Fitting a Nanobody to a Carboxypeptidase Regulatory-Like Domain

The chemical problem at this site was how to cover a surface that mixed short strands with loops, and hydrophobic side chains with glycines and charged groups. Burying a nonpolar patch is generally favorable, but burying a polar group costs energy unless a new partner replaces the water it loses. The target was a carboxypeptidase regulatory-like domain-containing protein from Planctomycetia, and the binder was a nanobody. All structures and binding effects described here came from computation, not from experiment.

Target sequence: MLRVPLVLCLLAAGCSGGPKLAEVEGVVKLNGKPLSGIQVEFWPEGSGPRSIGVTDEQGRFTLSSDDGKKKGAVVGKHKVVLKDVGVMGDKFLGRAGENVDMTKGQKPRIGGQYADPTKTPLTRDVTTGKCNIELDLKDP

Starting nanobody: QVQLVESGGGLVQPRGSLRLSCAASGFTDHVILSSWYRQAPGKEREMVSTIRFFDSKENYSDSVKGRFTISRDNAKNTVYLHMNSLKPEDTAVYYCNARFPYGSPWGQGTQVTVSS

Predicted complex (target, then binder):
């Protein structure tokens, strides 16, 4: 009976959830070339949690909430922060004893303005449904 | 949210081989770096090997170079440590660690004992 579940679907009134998330995938490029090892942060301009991902070997990323519990990003406008995890120091490893500097000899690949949420020039909209976002950086 | 479980430890004779596994479960997206560490009795925990996921760069401590190999199977969310030419000084609890943007969990460890 199609109308009997309507009364029981008021259980959804007890399931008022947080902000709507949408799946996000994309690619980071530098001067047209895919860029791996970039942490991508979507900082909502409205309410809701940040979303974070890391680019793979082909420069592609997906996003998850910054607590690692949910896929996607809050629907709405975001500032986009980029951090080059290929230049993080050995303190990133977080271990006593042997210190290994995985970034020794590596130079920064992108400008520092991208790593600061108050300075980043990047904004993107996340819309309902699945988003595909390209971030093509121009750097010296 | 992410749990790491090591397996494959045990008792082995010198010059023997073992394969350790570190299986990740939960929300395993966005791994940056996976690592094996070990801790022998009375010693500090030390790095054994790492693999950087975005370019597959491997690193090894001097004490294991040429004997140990780190690898991964992305389909299984599993990182391996292939240990060959084992020595009594390799006796330790082996721990895996994985780094994510949202945390850096550890496994509980697996004992490797190389008889002397």
């Amino acid at each position: 009976m199609l109308r009997v579940p309507l009364v029981l679907c008021l259980l959804a009134a007890g399931c008022s959830g947080g902000p709507k998330l949408a799946e996000v995938e994309g690619v980071v490029k530098l001067n047209g070339k895919p860029l791996s090892g970039i942490q991508v942060e979507f900082w909502p301009e409205g309410s809701g949690p940040r979303s974070i991902g890391v680019t793979d070997e082909q420069g592609r990323f997906t996003l998850s909430s910054d607590d690692g519990k949910k896929k996607g990003a809050v629907v709405g406008k975001h500032k986009v922060v980029l951090k080059d995890v290929g230049v993080m120091g050995d303190k990133f490893l977080g271990r006593a004893g042997e210190n290994v500097d995985m970034t020794k000899g590596q130079k920064p690949r992108i400008g520092g303005q991208y790593a600061d949420p108050t300075k980043t020039p990047l904004t993107r909209d996340v819309t309902t449904g699945k988003c595909n976002i390209e971030l093509d950086l121009k750097d010296p | 949210q992410v749990q790491l479980v090591e397996s494959g430890g045990g008792l082995v004779q010198p010059r023997g081989s073992l394969r350790l596994s570190c299986a990740a479960s939960g929300f395993t997206d966005h791994v940056i770096l996976s690592s094996w560490y070990r801790q022998a009795p009375g010693k500090e925990r030390e790095m054994v090997s790492t693999i950087r996921f975005f370019d597959s760069k491997e690193n090894y401590s001097d004490s294991v170079k040429g004997r140990f190999t780190i690898s991964r199977d992305n389909a299984k969310n599993t990182v391996y440590l292939h240990m060959n030419s084992l020595k009594p000084e390799d006796t330790a609890v082996y721990y895996c660690n994985a780094r994510f943007p949202y945390g850096s969990p550890w496994g509980q460890g697996t004992q490797v004992t190389v008889s002397s």

Residues were numbered sequentially along each chain, not by an antibody convention. Every mutation was in the binder, and each variant was compared with the template, the best design up to that point.

The first variant combined F54I and P101Q. In CDR2, F54 had rested on target S36, G37, V85 and G86, while P101 in CDR3 had lain against target Q39, I52 and V54. By the model, this variant was far less likely to bind. It had no reliable pose, so neither its contacts nor each mutation's share of the loss could be read.

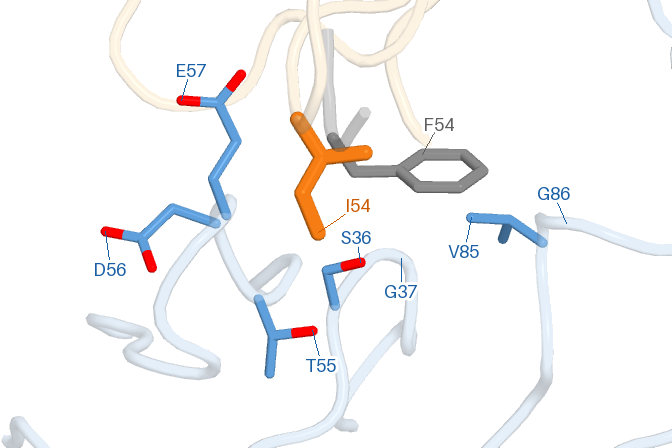
F54I overlaid on the earlier pose near target S36, G37, V85 and G86, with the old side chain gray, the new one orange and target residues blue, as in all close-ups. Dashes in these pictures mark polar contacts in a single prediction; the discussion ignores those that don't recur across predictions.

H30N and V31I were made together in CDR1. H30 had touched target G53, T62 and L63 and hydrogen-bonded to S64, whereas V31 had no lasting contact. The pair was predicted to stabilize the complex and became the template. N30 stayed on target G53 and hydrogen-bonded to the backbone of V54 and T62, and binder D29 gained a hydrogen bond to target T62. A small amide plausibly suited these backbone groups, although I31, still without steady contact, might have helped indirectly.

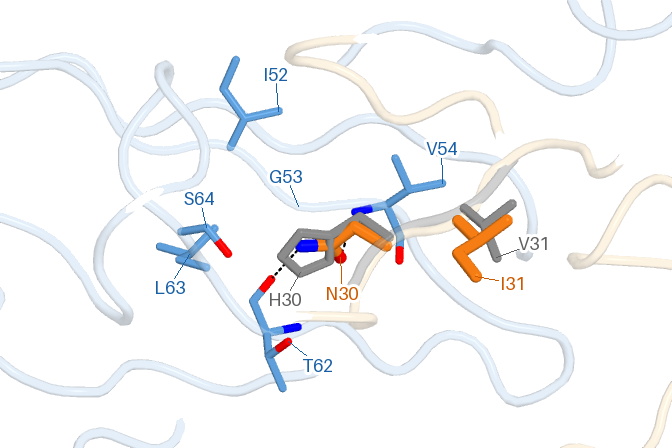
H30N and V31I beside target G53, V54, T62 and S64.

R99L replaced a CDR3 arginine that had leaned on target F92. The variant was less likely to bind, by the model, and was dropped. Leucine still reached F92, but binder Y37 lost contact with target A96. Hydrophobic contact alone apparently did not replace what arginine offered.

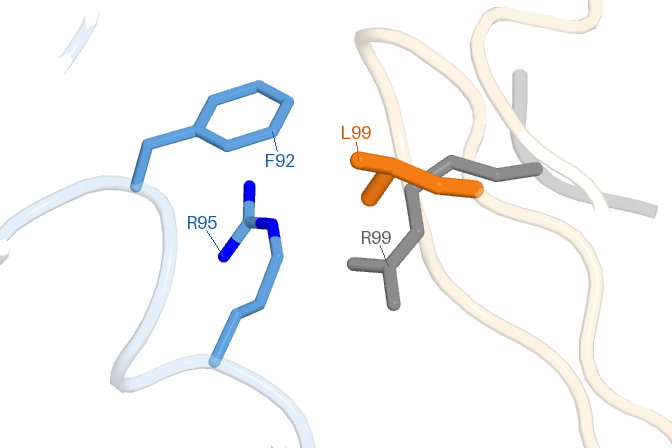
R99L near target F92 and R95.

F54E altered only the ring lying over target S36, G37, V85 and G86. It was predicted to destabilize the complex severely, and no dependable pose emerged. Glycines leave room for a flat ring to approach the backbone, whereas a carboxylate would probably have been poorly solvated there.

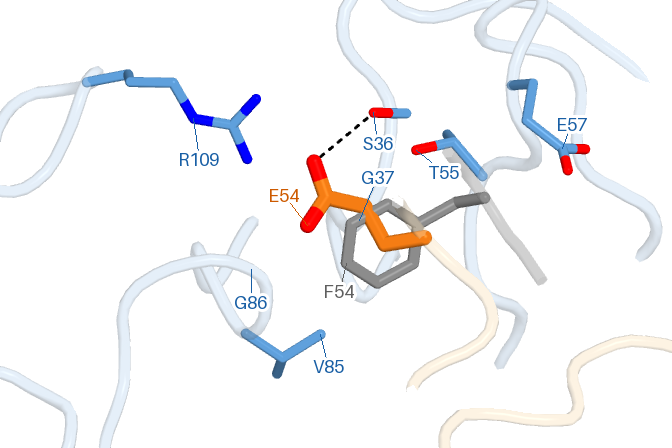
F54E among target S36, G37, E57, V85 and G86.

E58I changed a CDR2 residue with no steady target contact. The model rated the variant more likely to bind, and it became the template. I58 also stayed clear of the target, and binder Y37 lost its contact with target A96, so the contacts did not explain the gain.

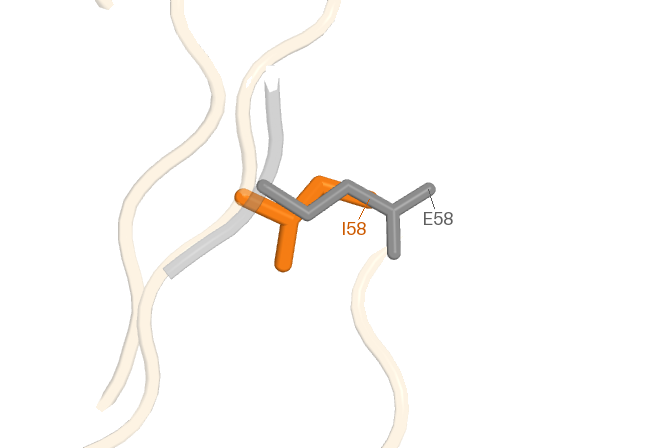
E58I, with no target residue close enough to be drawn.

R99N came next. In this template, R99 had hydrogen-bonded to the backbone of target L93 and touched L93 and G94. The mutation was predicted to destabilize the complex and was not kept. Asparagine still touched L93 but lost the hydrogen bond, while binder W106 picked up target A96. Since both a nonpolar and a polar replacement fell short, arginine's reach or charge seemed to matter.

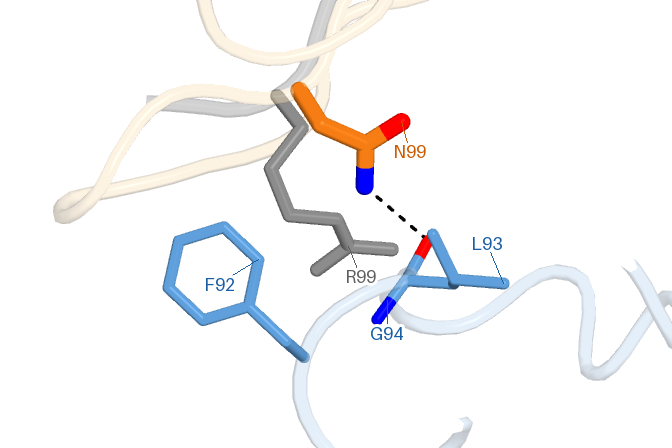
R99N beside target F92, L93 and G94.

F27L was paired with S56R. F27 in CDR1 had touched target K71, and S56 in CDR2 had hydrogen-bonded to target E57. Together they were predicted to stabilize the complex, and both were carried forward. L27 lay along target K69, K70 and K71, whose hydrocarbon stems could suit leucine. R56 formed a salt bridge with target E57, as binder R72 lost its own, and binder D29 gained one with target K71. Either mutation could have supplied the benefit.

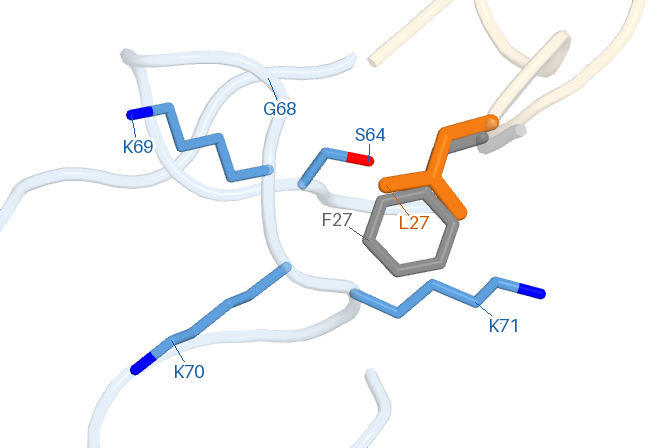
F27L beside target K69, K70 and K71.

R99S and P101W both changed CDR3, where R99 had contacted target F92 and L93, and P101 had covered Q39, I52 and V54. A large predicted destabilization followed, and the template stood. S99 kept only target L93, W101 kept only I52, and binder Y102 came away from target S64 and D66. Tryptophan may have been too bulky, though the loss of arginine could also have contributed.

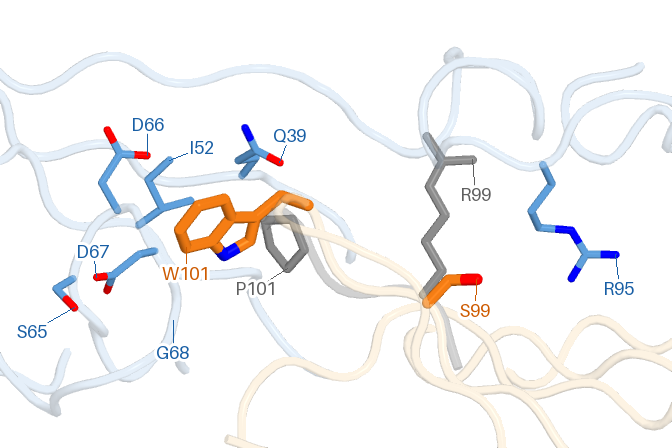
P101W and R99S, with target Q39, I52, D66 and R95 among the residues drawn.

The next variant carried I32L and K57Y. I32 in CDR1 had touched target V54, and K57 in CDR2 had touched target M102. By the model it was less likely to bind, so it was set aside. L32 retained target V54, and Y57 reached both M102 and K104, leaving no evident cause for the decline.

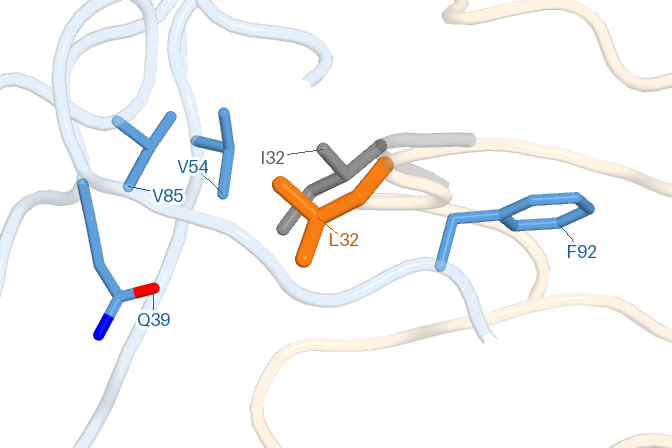
I32L near target Q39, V54, V85 and F92.

I32F was tried with N59Y, changing residues that had rested on target V54 and V100, respectively. Predicted stability was essentially unchanged, and the template remained. F32 extended to target V85 and Y59 stayed on V100, but binder Q1 and L27 left target K69. The rings seemed to be accommodated without net benefit.

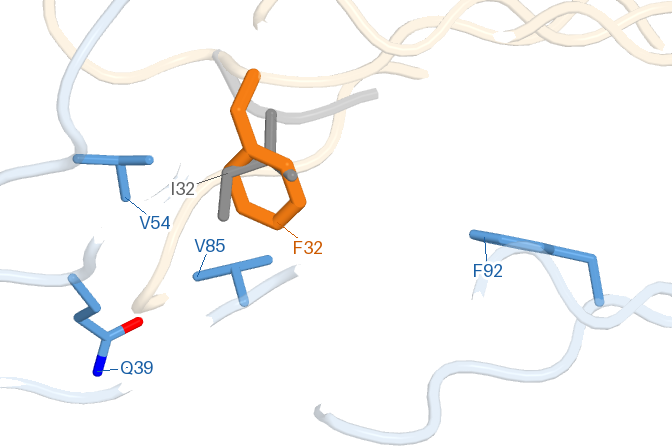
I32F near target Q39, V54, V85 and F92.

D29N was combined with P101M. D29 had made a hydrogen bond to target T62 and a salt bridge to K71, while P101 had sat on target Q39, I52 and V54. The model judged this variant much less likely to bind, and it was discarded. The pose shifted, with M101 moving to target Q39 and K83. N29 found new hydrogen bonds but no salt bridge, and binder N30 lost its bonds to the target backbone. Losing either the charge or proline's rigidity could have unsettled the fit.

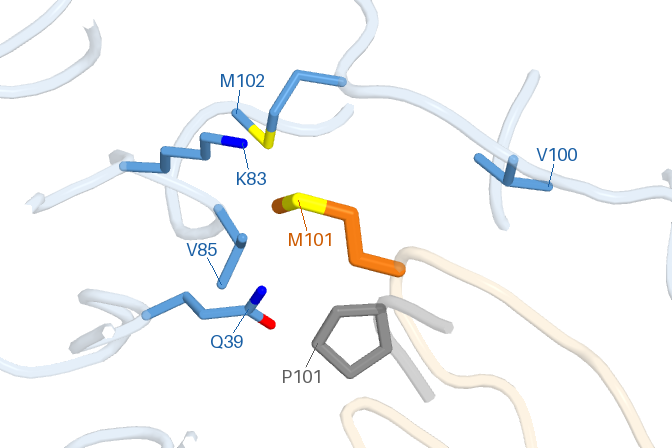
P101M near target Q39, K83 and V85, with the old binder laid onto the new pose.

K57T and N59A shortened CDR2 side chains that had touched target M102 and V100, respectively. This pair was predicted to stabilize the complex and entered the template. T57 kept target M102 and hydrogen-bonded to K104, while A59 only grazed V100 and M102. Binder Y37 gained a hydrogen bond to the backbone of target L93, and binder T50 met target F92. Smaller residues may have let this face settle closer, and removing a lysine near target K104 may have eased repulsion, but neither mutation was tested alone.

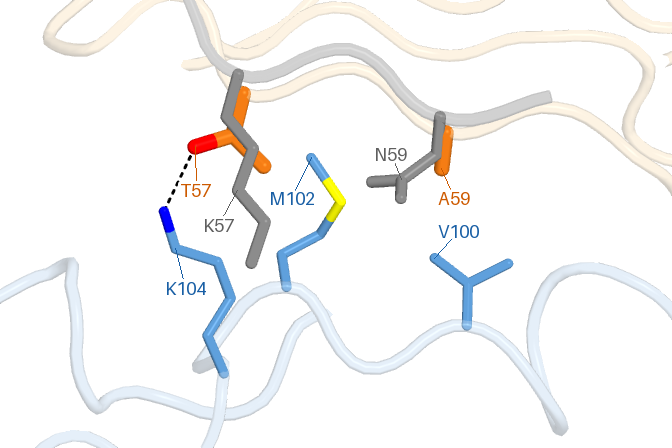
K57T and N59A beside target V100, M102 and K104.

F54V and Y102T exchanged aromatic residues for small branched ones. F54 had covered target S36, G37, D56, V85 and G86, and Y102 in CDR3 had spanned target S64, D66, D67 and G68. The predicted destabilization was large, and neither was kept. Binder V54 preserved a backbone hydrogen bond to target S36 but packed only against G37, and T102 touched only target D66. Both side chains were probably too small to cover their patches.

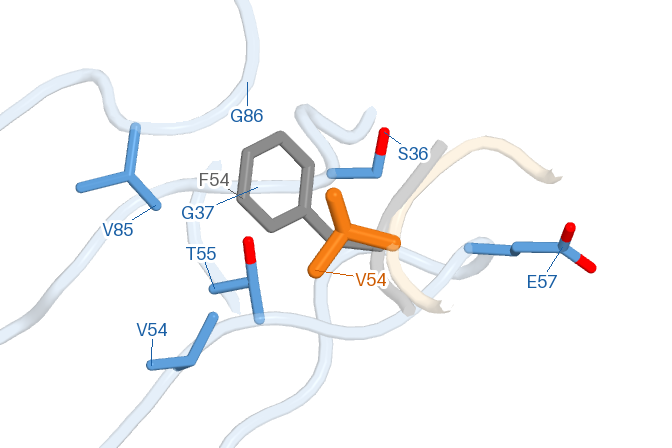
F54V near target S36, G37, V85 and G86.

Y102K changed only the tyrosine spanning target S64 and D66 through G68. The variant was less likely to bind, by the model, and was not adopted. K102 formed a salt bridge with target D66, but gave up the rest of the loop and came close to the positive charge of target R50. The ion pair apparently did not repay the lost coverage and possible repulsion.

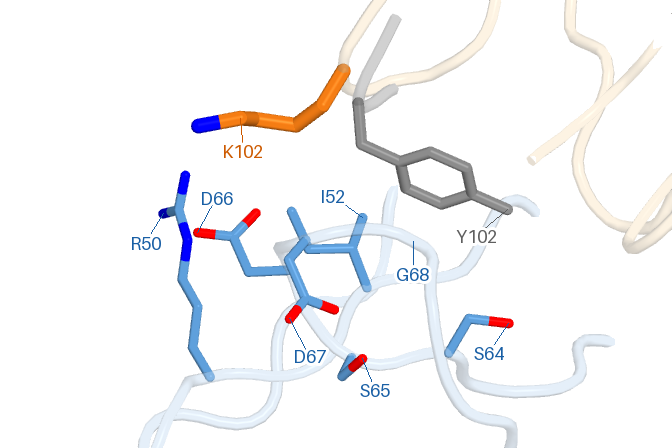
Y102K among target R50, S64, D66, D67 and G68.

F54N was joined by D55R in CDR2. F54 had occupied its patch around target G37 and V85, while D55 had only brushed target E57 and K104. These mutations were predicted to destabilize the complex greatly, leaving the template in place. R55 made a salt bridge with target E57, but N54 left the patch, and binder R52 lost its hydrogen bond to the backbone of target M102. Removal of the ring was a likely cause, given the result for F54E alone.

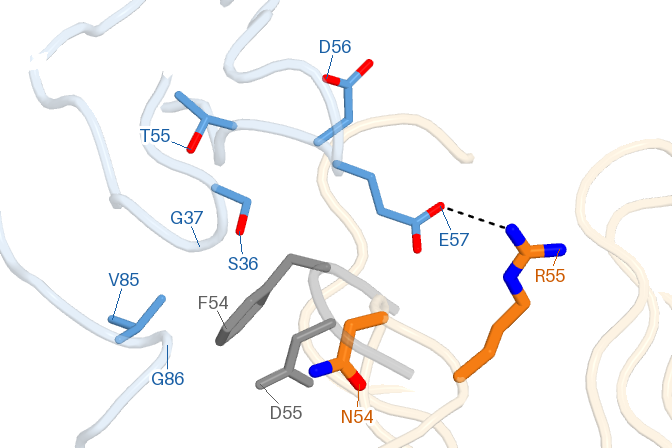
F54N and D55R near target S36, G37, E57 and V85.

The best design overall was the template formed with K57T and N59A, which also carried F27L, H30N, V31I, S56R and E58I. It had a confidently predicted interface and was far more likely to bind, by the model, than the starting nanobody.

Final nanobody: QVQLVESGGGLVQPRGSLRLSCAASGLTDNIILSSWYRQAPGKEREMVSTIRFFDRTIAYSDSVKGRFTISRDNAKNTVYLHMNSLKPEDTAVYYCNARFPYGSPWGQGTQVTVSS

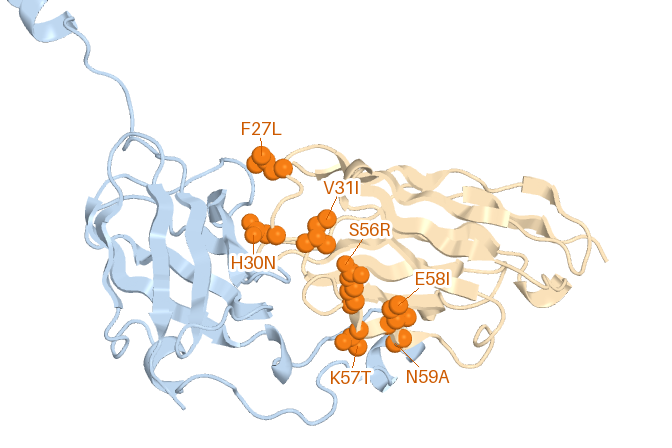
The final complex, with the target pale blue, the binder pale orange and side chains that differ from the start shown as orange spheres.

For this target, the predictions favored a phenylalanine at binder position 54 over target G37, V85 and G86, a tyrosine at 102 across the target's D66 loop, and an arginine at 99, which ended in a salt bridge with target D90. They also favored keeping proline at 101 against target Q39, I52 and V54, although it was never changed alone. With evidence likewise limited to paired mutations, they supported leucine at 27 along the target's lysines, aspartate at 29 and asparagine at 30 near target T62, arginine at 56 facing target E57, and small residues at 57 and 59 beside target M102. The predictions argued against shortening R99, replacing either ring with a smaller or charged side chain, and accepting a new salt bridge at the cost of broad packing.